Designing a minibinder for a DUF4268 domain-containing protein from Bacteroidia

Target sequence: MYSKEEAKKIRLQFWTQFGKRCEIHPLLRQRQKKWMLHRTKIQGVALRFEADRNDAKVILELSQRSEDKRLKAFEVLQNCKVILEDGFSDGLLWEFFHEREDSGQQVCRIYNILPHVNMYRQKQWPDIFNFFIENMSRLEENFLQIRDVLQEEMEQYSA

Starting binder, the first reference: MHIKDIKNPELRKEVEELIEELGYDDEEELDELEVIIFKTEYGYWLILVRGDSANIFFVPDPEN

All structures and binding effects here are computed predictions, not measurements.

Problem: What does p.Glu14Asp + p.Ala54Trp do to the binder?

Solution: Predicted affinity holds steady, and the reference stays. Asp14 keeps the salt bridge to target Arg39. Trp54 spreads over target Lys8, Arg11, Leu12 and Trp15, but alanine's backbone hydrogen bond to target Phe49 disappears. The binder shifts, and its Glu17 and Glu21 release target Arg39, so gains and losses may cancel.

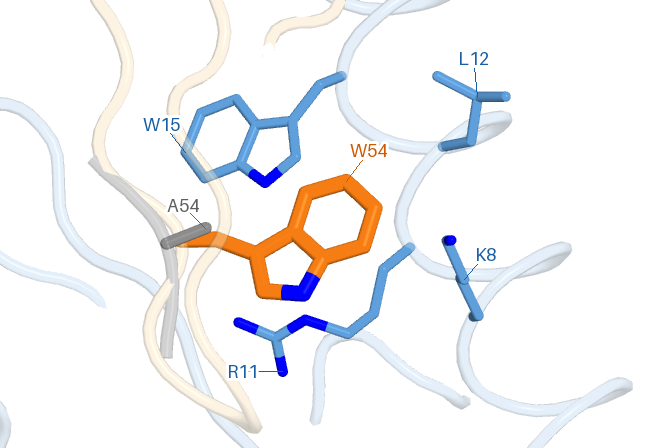
The p.Ala54Trp edit beside target Lys8, Arg11, Leu12 and Trp15, with the old binder laid onto the new pose, the old side chain gray, the new one orange and target residues blue. Here and below, any dashes link polar atoms that lie close in one sampled model; the text follows the consensus of the predictions, so the two can differ.

Problem: How does p.Tyr42Phe + p.Phe58Leu compare?

Solution: Predicted affinity decreases. Phe42 adds contact with target Gln32, while Leu58, on a binder strand, keeps its backbone bond to target Leu37 but stops resting against that residue. Leucine may fill this space less well than a ring.

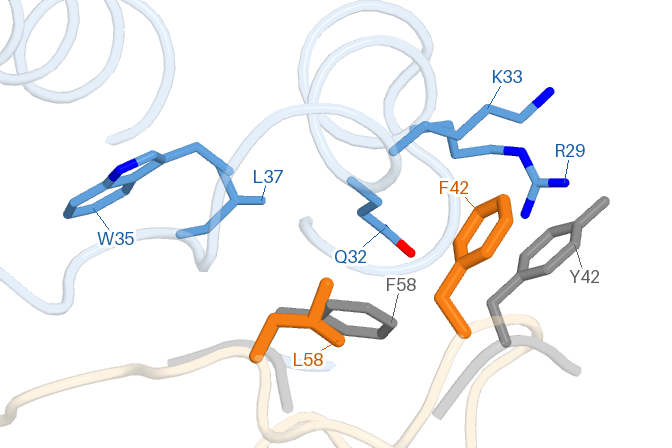
The p.Phe58Leu and p.Tyr42Phe edits near target Gln32, Lys33 and Leu37.

Problem: What about p.Tyr24Leu + p.Phe58Leu?

Solution: Again, predicted affinity decreases. Leu24, in a loop, cannot make tyrosine's hydrogen bond to target Arg48, and Leu58 loses target Leu37 altogether. The shared p.Phe58Leu is a suspect, though it is not tested alone.

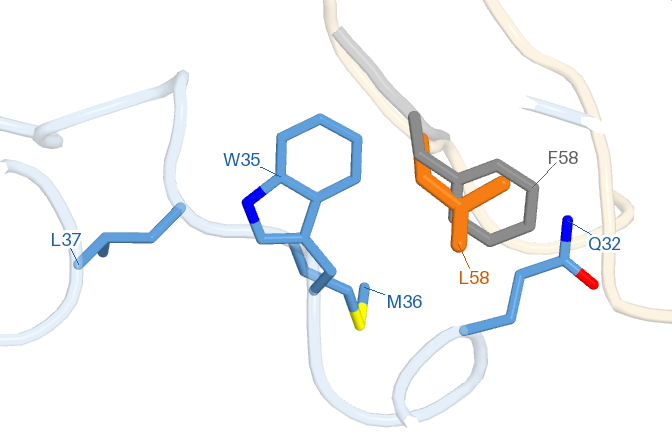
The p.Phe58Leu edit near target Gln32 and Leu37.

Problem: What follows from p.Leu18Ile + p.Arg50Glu?

Solution: Predicted affinity increases, and this variant becomes the reference. Ile18, in the first helix, lies against target Arg39 as leucine did. Strand position 50 trades a salt bridge with target Asp102 for one with target Arg48. With target Arg100 also nearby, an acid plausibly suits this patch, although the edits share the credit.

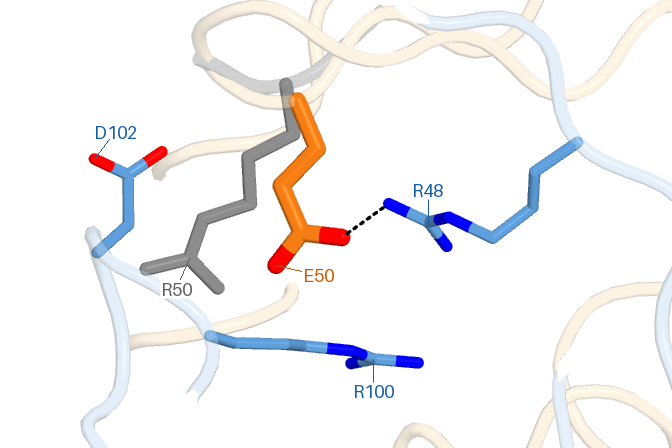
The p.Arg50Glu edit among target Arg48, Arg100 and Asp102.

Problem: How does p.Tyr24Phe + p.Glu34Asp fare?

Solution: Predicted affinity decreases. Asp34 stays against target Leu12 and gains a salt bridge to target Lys8. Without a hydroxyl, however, Phe24 forfeits the hydrogen bond to target Arg48, and binder Ile56 loses its backbone bond to target His38. These losses may outweigh the new bridge.

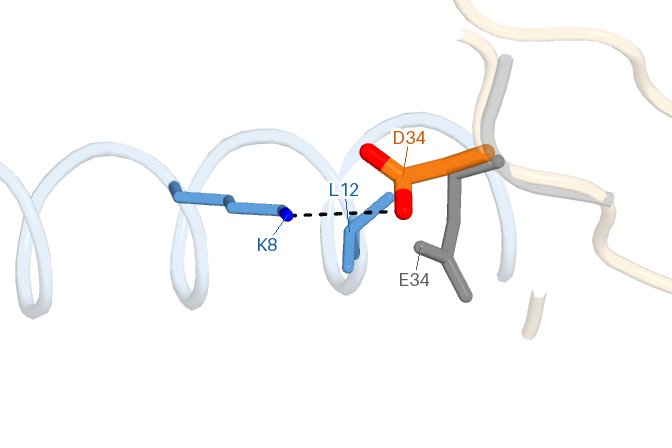
The p.Glu34Asp edit beside target Lys8 and Leu12.

Problem: What happens with p.Gly23Leu + p.Phe58Trp?

Solution: Predicted affinity decreases sharply. Leu23 finds no stable partner where glycine grazed target Arg65. Trp58 leaves target Gln32 and Leu37 for Lys33, Lys34 and Trp35, and binder Trp45 also loses target Leu37. The larger ring may fit poorly, or the loop may need glycine's flexibility.

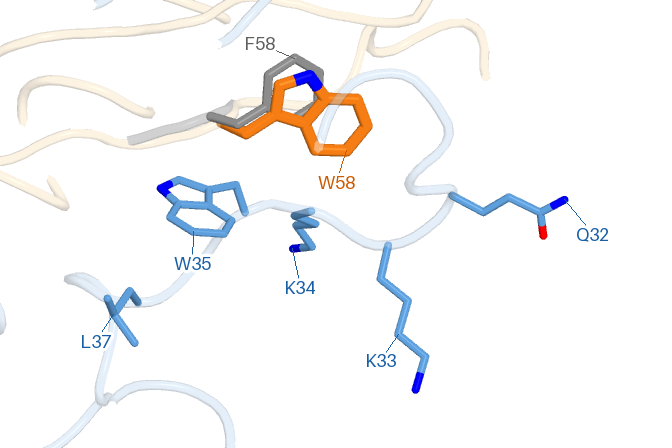
The p.Phe58Trp edit with target Gln32, Lys33, Lys34, Trp35 and Leu37.

Problem: What is the effect of p.Glu20Met + p.Glu21Lys?

Solution: Predicted affinity decreases. Helix position 20 has little contact before or after. Glu21, by contrast, forms a salt bridge with target Arg39 and hydrogen bonds to target Thr40, Lys41 and Gly44, whereas Lys21 merely brushes target His38. Reversing the charge beside this basic loop is the likely cost.

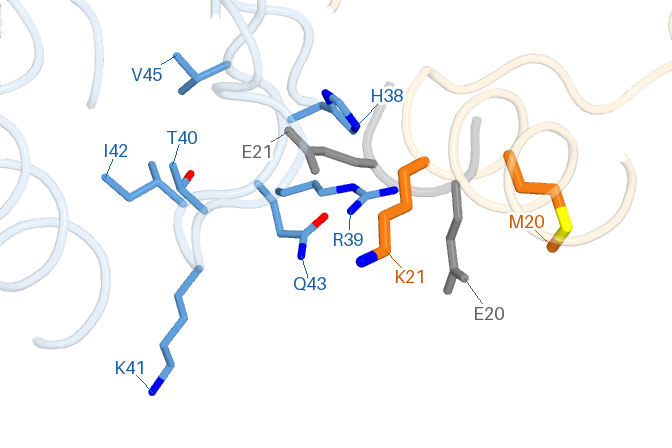
The p.Glu21Lys and p.Glu20Met edits beside the target stretch from His38 to Gln43.

Problem: Where does p.Glu50Gly + p.Phe58Val lead?

Solution: Here predicted affinity decreases. Gly50 has no side chain to pair with target Arg48, and the small Val58 touches target Leu37 but not Gln32. Either loss could matter. The reference keeps Glu50 and Phe58.

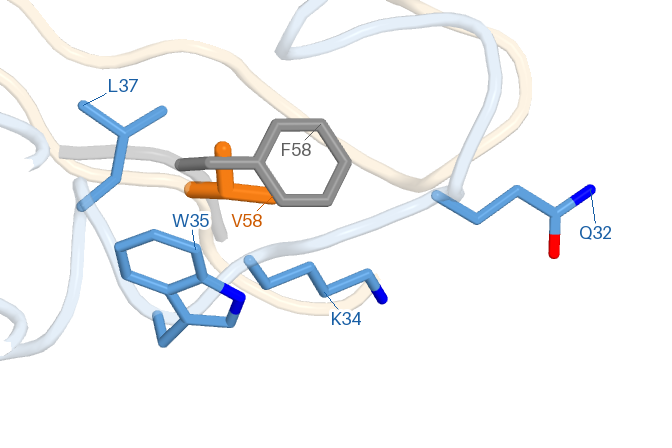
The p.Phe58Val edit near target Gln32 and Leu37.

Problem: What does p.Glu29Arg + p.Ile36Val change?

Solution: Predicted affinity is essentially unchanged. Arg29, in the second helix, gives up a salt bridge with target Arg65 and approaches the like charges of target Arg48 and Arg100. Val36 withdraws from target Trp15 and only skims Thr16. Both look unfavorable, so the contacts do not explain this result.

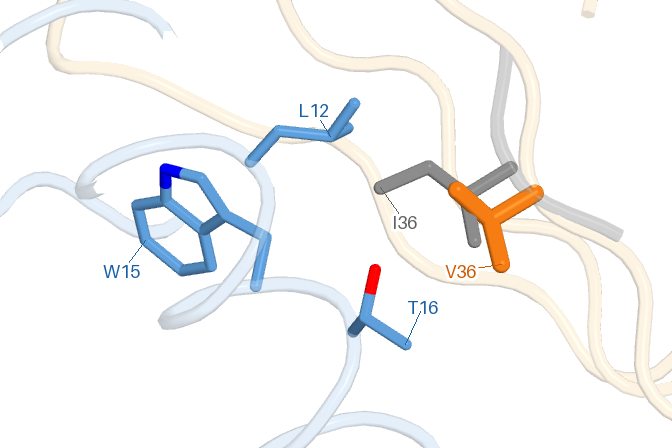
The p.Ile36Val edit facing target Leu12, Trp15 and Thr16.

Problem: What comes of p.Ile56Val + p.Phe57Tyr?

Solution: Predicted affinity increases, making this the new reference. On the third strand, Val56 keeps target Phe18 and Phe49, adds Leu37, and gives up Trp15 and the backbone bond to His38. Tyr57 lies against target His38 and Arg39 as phenylalanine did, while binder Phe58 eases off target Leu37. Valine may fit the hydrophobic patch better, or tyrosine its polar neighbors; the contacts do not decide.

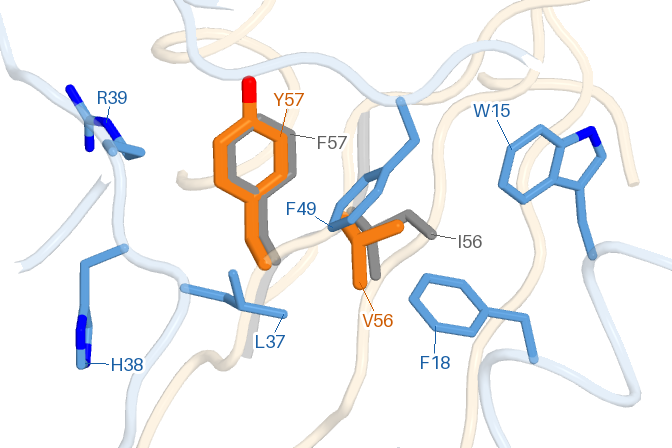
The p.Ile56Val and p.Phe57Tyr edits with target Trp15, Phe18, Leu37, His38, Arg39 and Phe49.

Problem: How does the binder respond to p.Gly23Leu + p.Asn55Tyr?

Solution: Predicted affinity decreases steeply. Leu23 loses the backbone bond that glycine now makes to target Arg65. Tyr55 still hydrogen-bonds to target Arg48 but drops asparagine's bond to the target Leu47 backbone. The binder shifts, and its Glu14 and Glu17 part from target Arg39. Both variants carrying Leu23 fare badly, suggesting that this loop needs glycine.

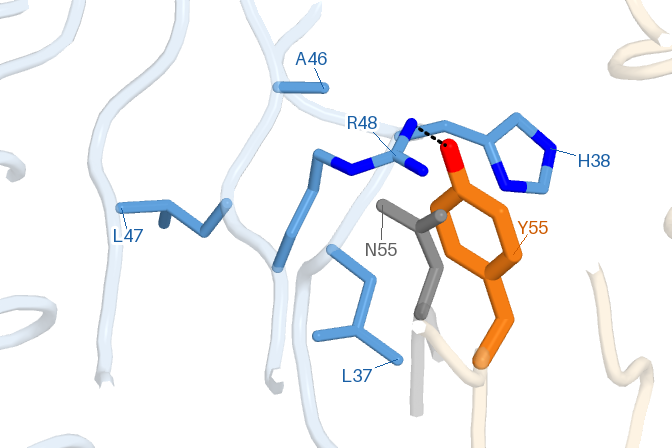
The p.Asn55Tyr edit among target Leu37, His38, Leu47 and Arg48.

Problem: And p.Asp52Asn + p.Asn55Tyr?

Solution: Predicted affinity stays level. Asn52, in a loop, keeps the backbone bond to target Ala51 and removes a negative charge near target Asp52 and Glu101. Tyr55 hydrogen-bonds to target Arg48 and Arg100. Its tolerance here points further toward Leu23 in the previous variant, unless Asn52 masks a cost.

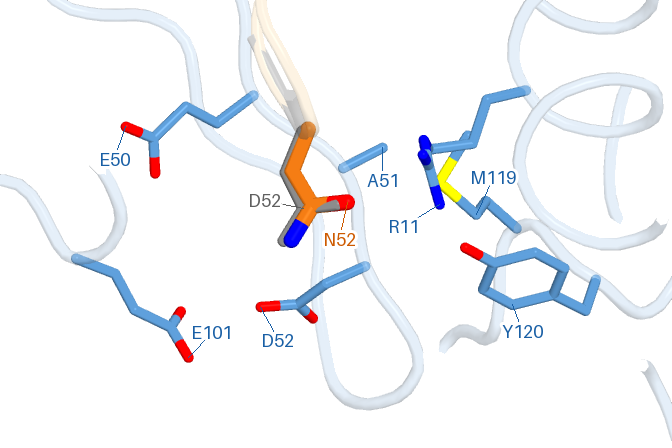
The p.Asp52Asn edit near target Ala51, Asp52 and Glu101.

Problem: What results from p.Phe38Gln + p.Tyr42Lys?

Solution: There is little change in predicted affinity. Phe38, on the first strand, covers Thr16, Gly19 and Lys20 of a target helix. Gln38 stays against target Gly19 and hydrogen-bonds to the backbone of the other two, perhaps compensating for the ring. Position 42 hardly reaches target Gln32 either way.

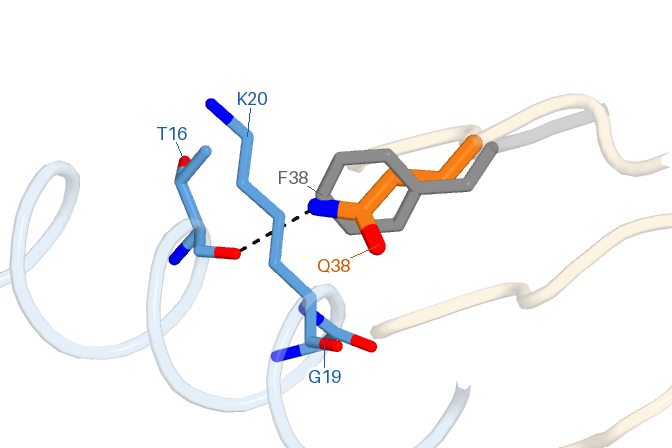
The p.Phe38Gln edit against target Thr16, Gly19 and Lys20.

Problem: What does p.Phe38Gly + p.Gly51Lys bring?

Solution: A large decrease in predicted affinity. Gly38 leaves the target helix uncovered. Lys51 keeps the backbone bond to target Arg11 and adds contact with target Asp102. The missing side chain at 38 is a plausible cause, though replacing glycine at 51 could also strain its loop.

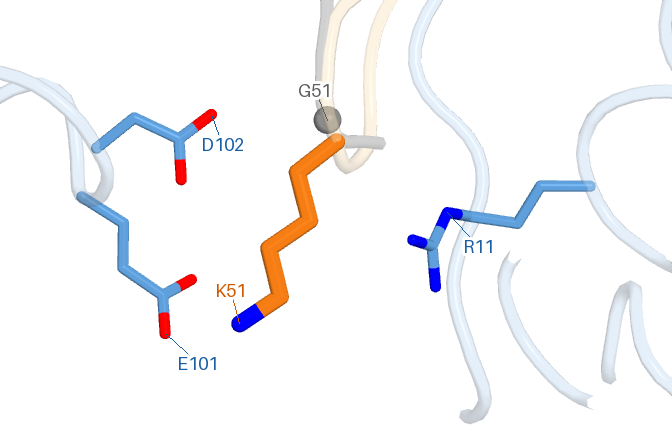
The p.Gly51Lys edit near target Arg11, Glu101 and Asp102.

Problem: How does p.Tyr24Asn + p.Ala54Ser turn out?

Solution: Predicted affinity decreases greatly, and the binder cannot be placed reliably, so new contacts offer no explanation. In the reference, Tyr24 only grazes the target, while Ala54 sits against target Trp15 and pairs with the backbone of target Phe49. Serine may be too polar there, or tyrosine may support the binder's fold.

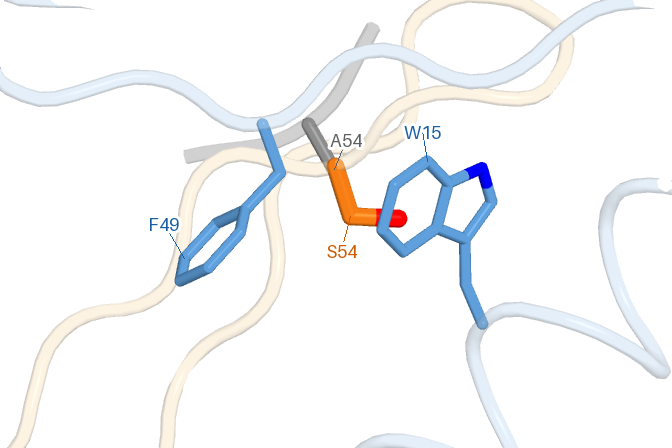
The p.Ala54Ser edit beside target Trp15 and Phe49, with the variant laid onto the reference pose.

Problem: What do we expect from p.Phe38Leu + p.Thr40Val?

Solution: Predicted affinity barely moves. Leu38 still covers target Gly19 and Lys20, and Val40 meets target Glu23 as threonine did. Position 38 seems to need some bulk, but not necessarily a ring.

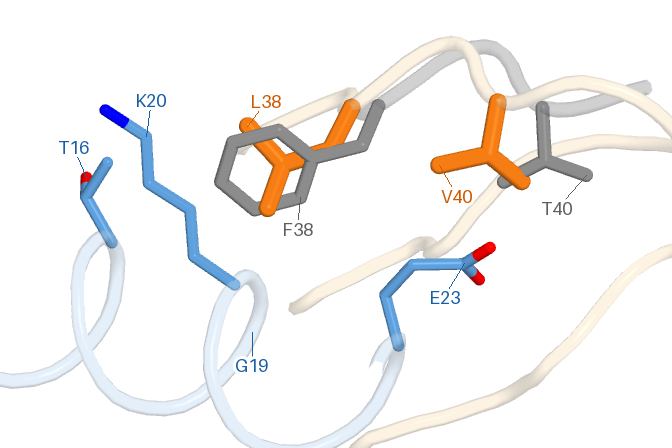
The p.Phe38Leu and p.Thr40Val edits with target Thr16, Gly19, Lys20 and Glu23.

The best design overall carries p.Leu18Ile + p.Arg50Glu + p.Ile56Val + p.Phe57Tyr, with higher predicted affinity than the start and a confidently modelled interface.

Final sequence: MHIKDIKNPELRKEVEEIIEELGYDDEEELDELEVIIFKTEYGYWLILVEGDSANVYFVPDPEN

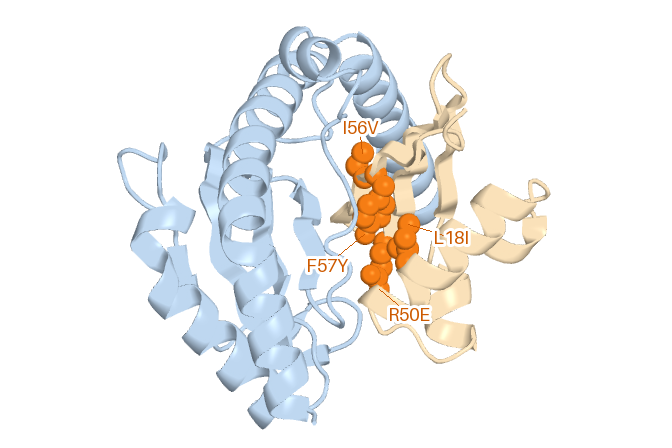
The final complex, with the target pale blue, the binder pale orange and side chains that differ from the start as orange spheres.

What, then, does this target want? The predictions favor a binder strand that pairs with the target backbone at Ala51, Phe49 and Leu37. They favor nonpolar side chains at binder positions 36, 47, 49 and 54 against target Trp15, with Val56 against target Phe18, Leu37 and Phe49. Binder Trp45 and a substantial side chain at 38 cover the target helix, and binder Tyr57 lies along target His38 and Arg39. Acids suit the basic patches: binder Glu14, Glu17 and especially Glu21 by target Arg39, and binder Glu50 by target Arg48 and Arg100.

Since the edits come in pairs, the cautions are inferences. The predictions favor keeping binder Gly23, Tyr24 and Phe58, and avoiding a positive charge at 21, glycine at 38 or 50, and possibly lysine at 51 or serine at 54.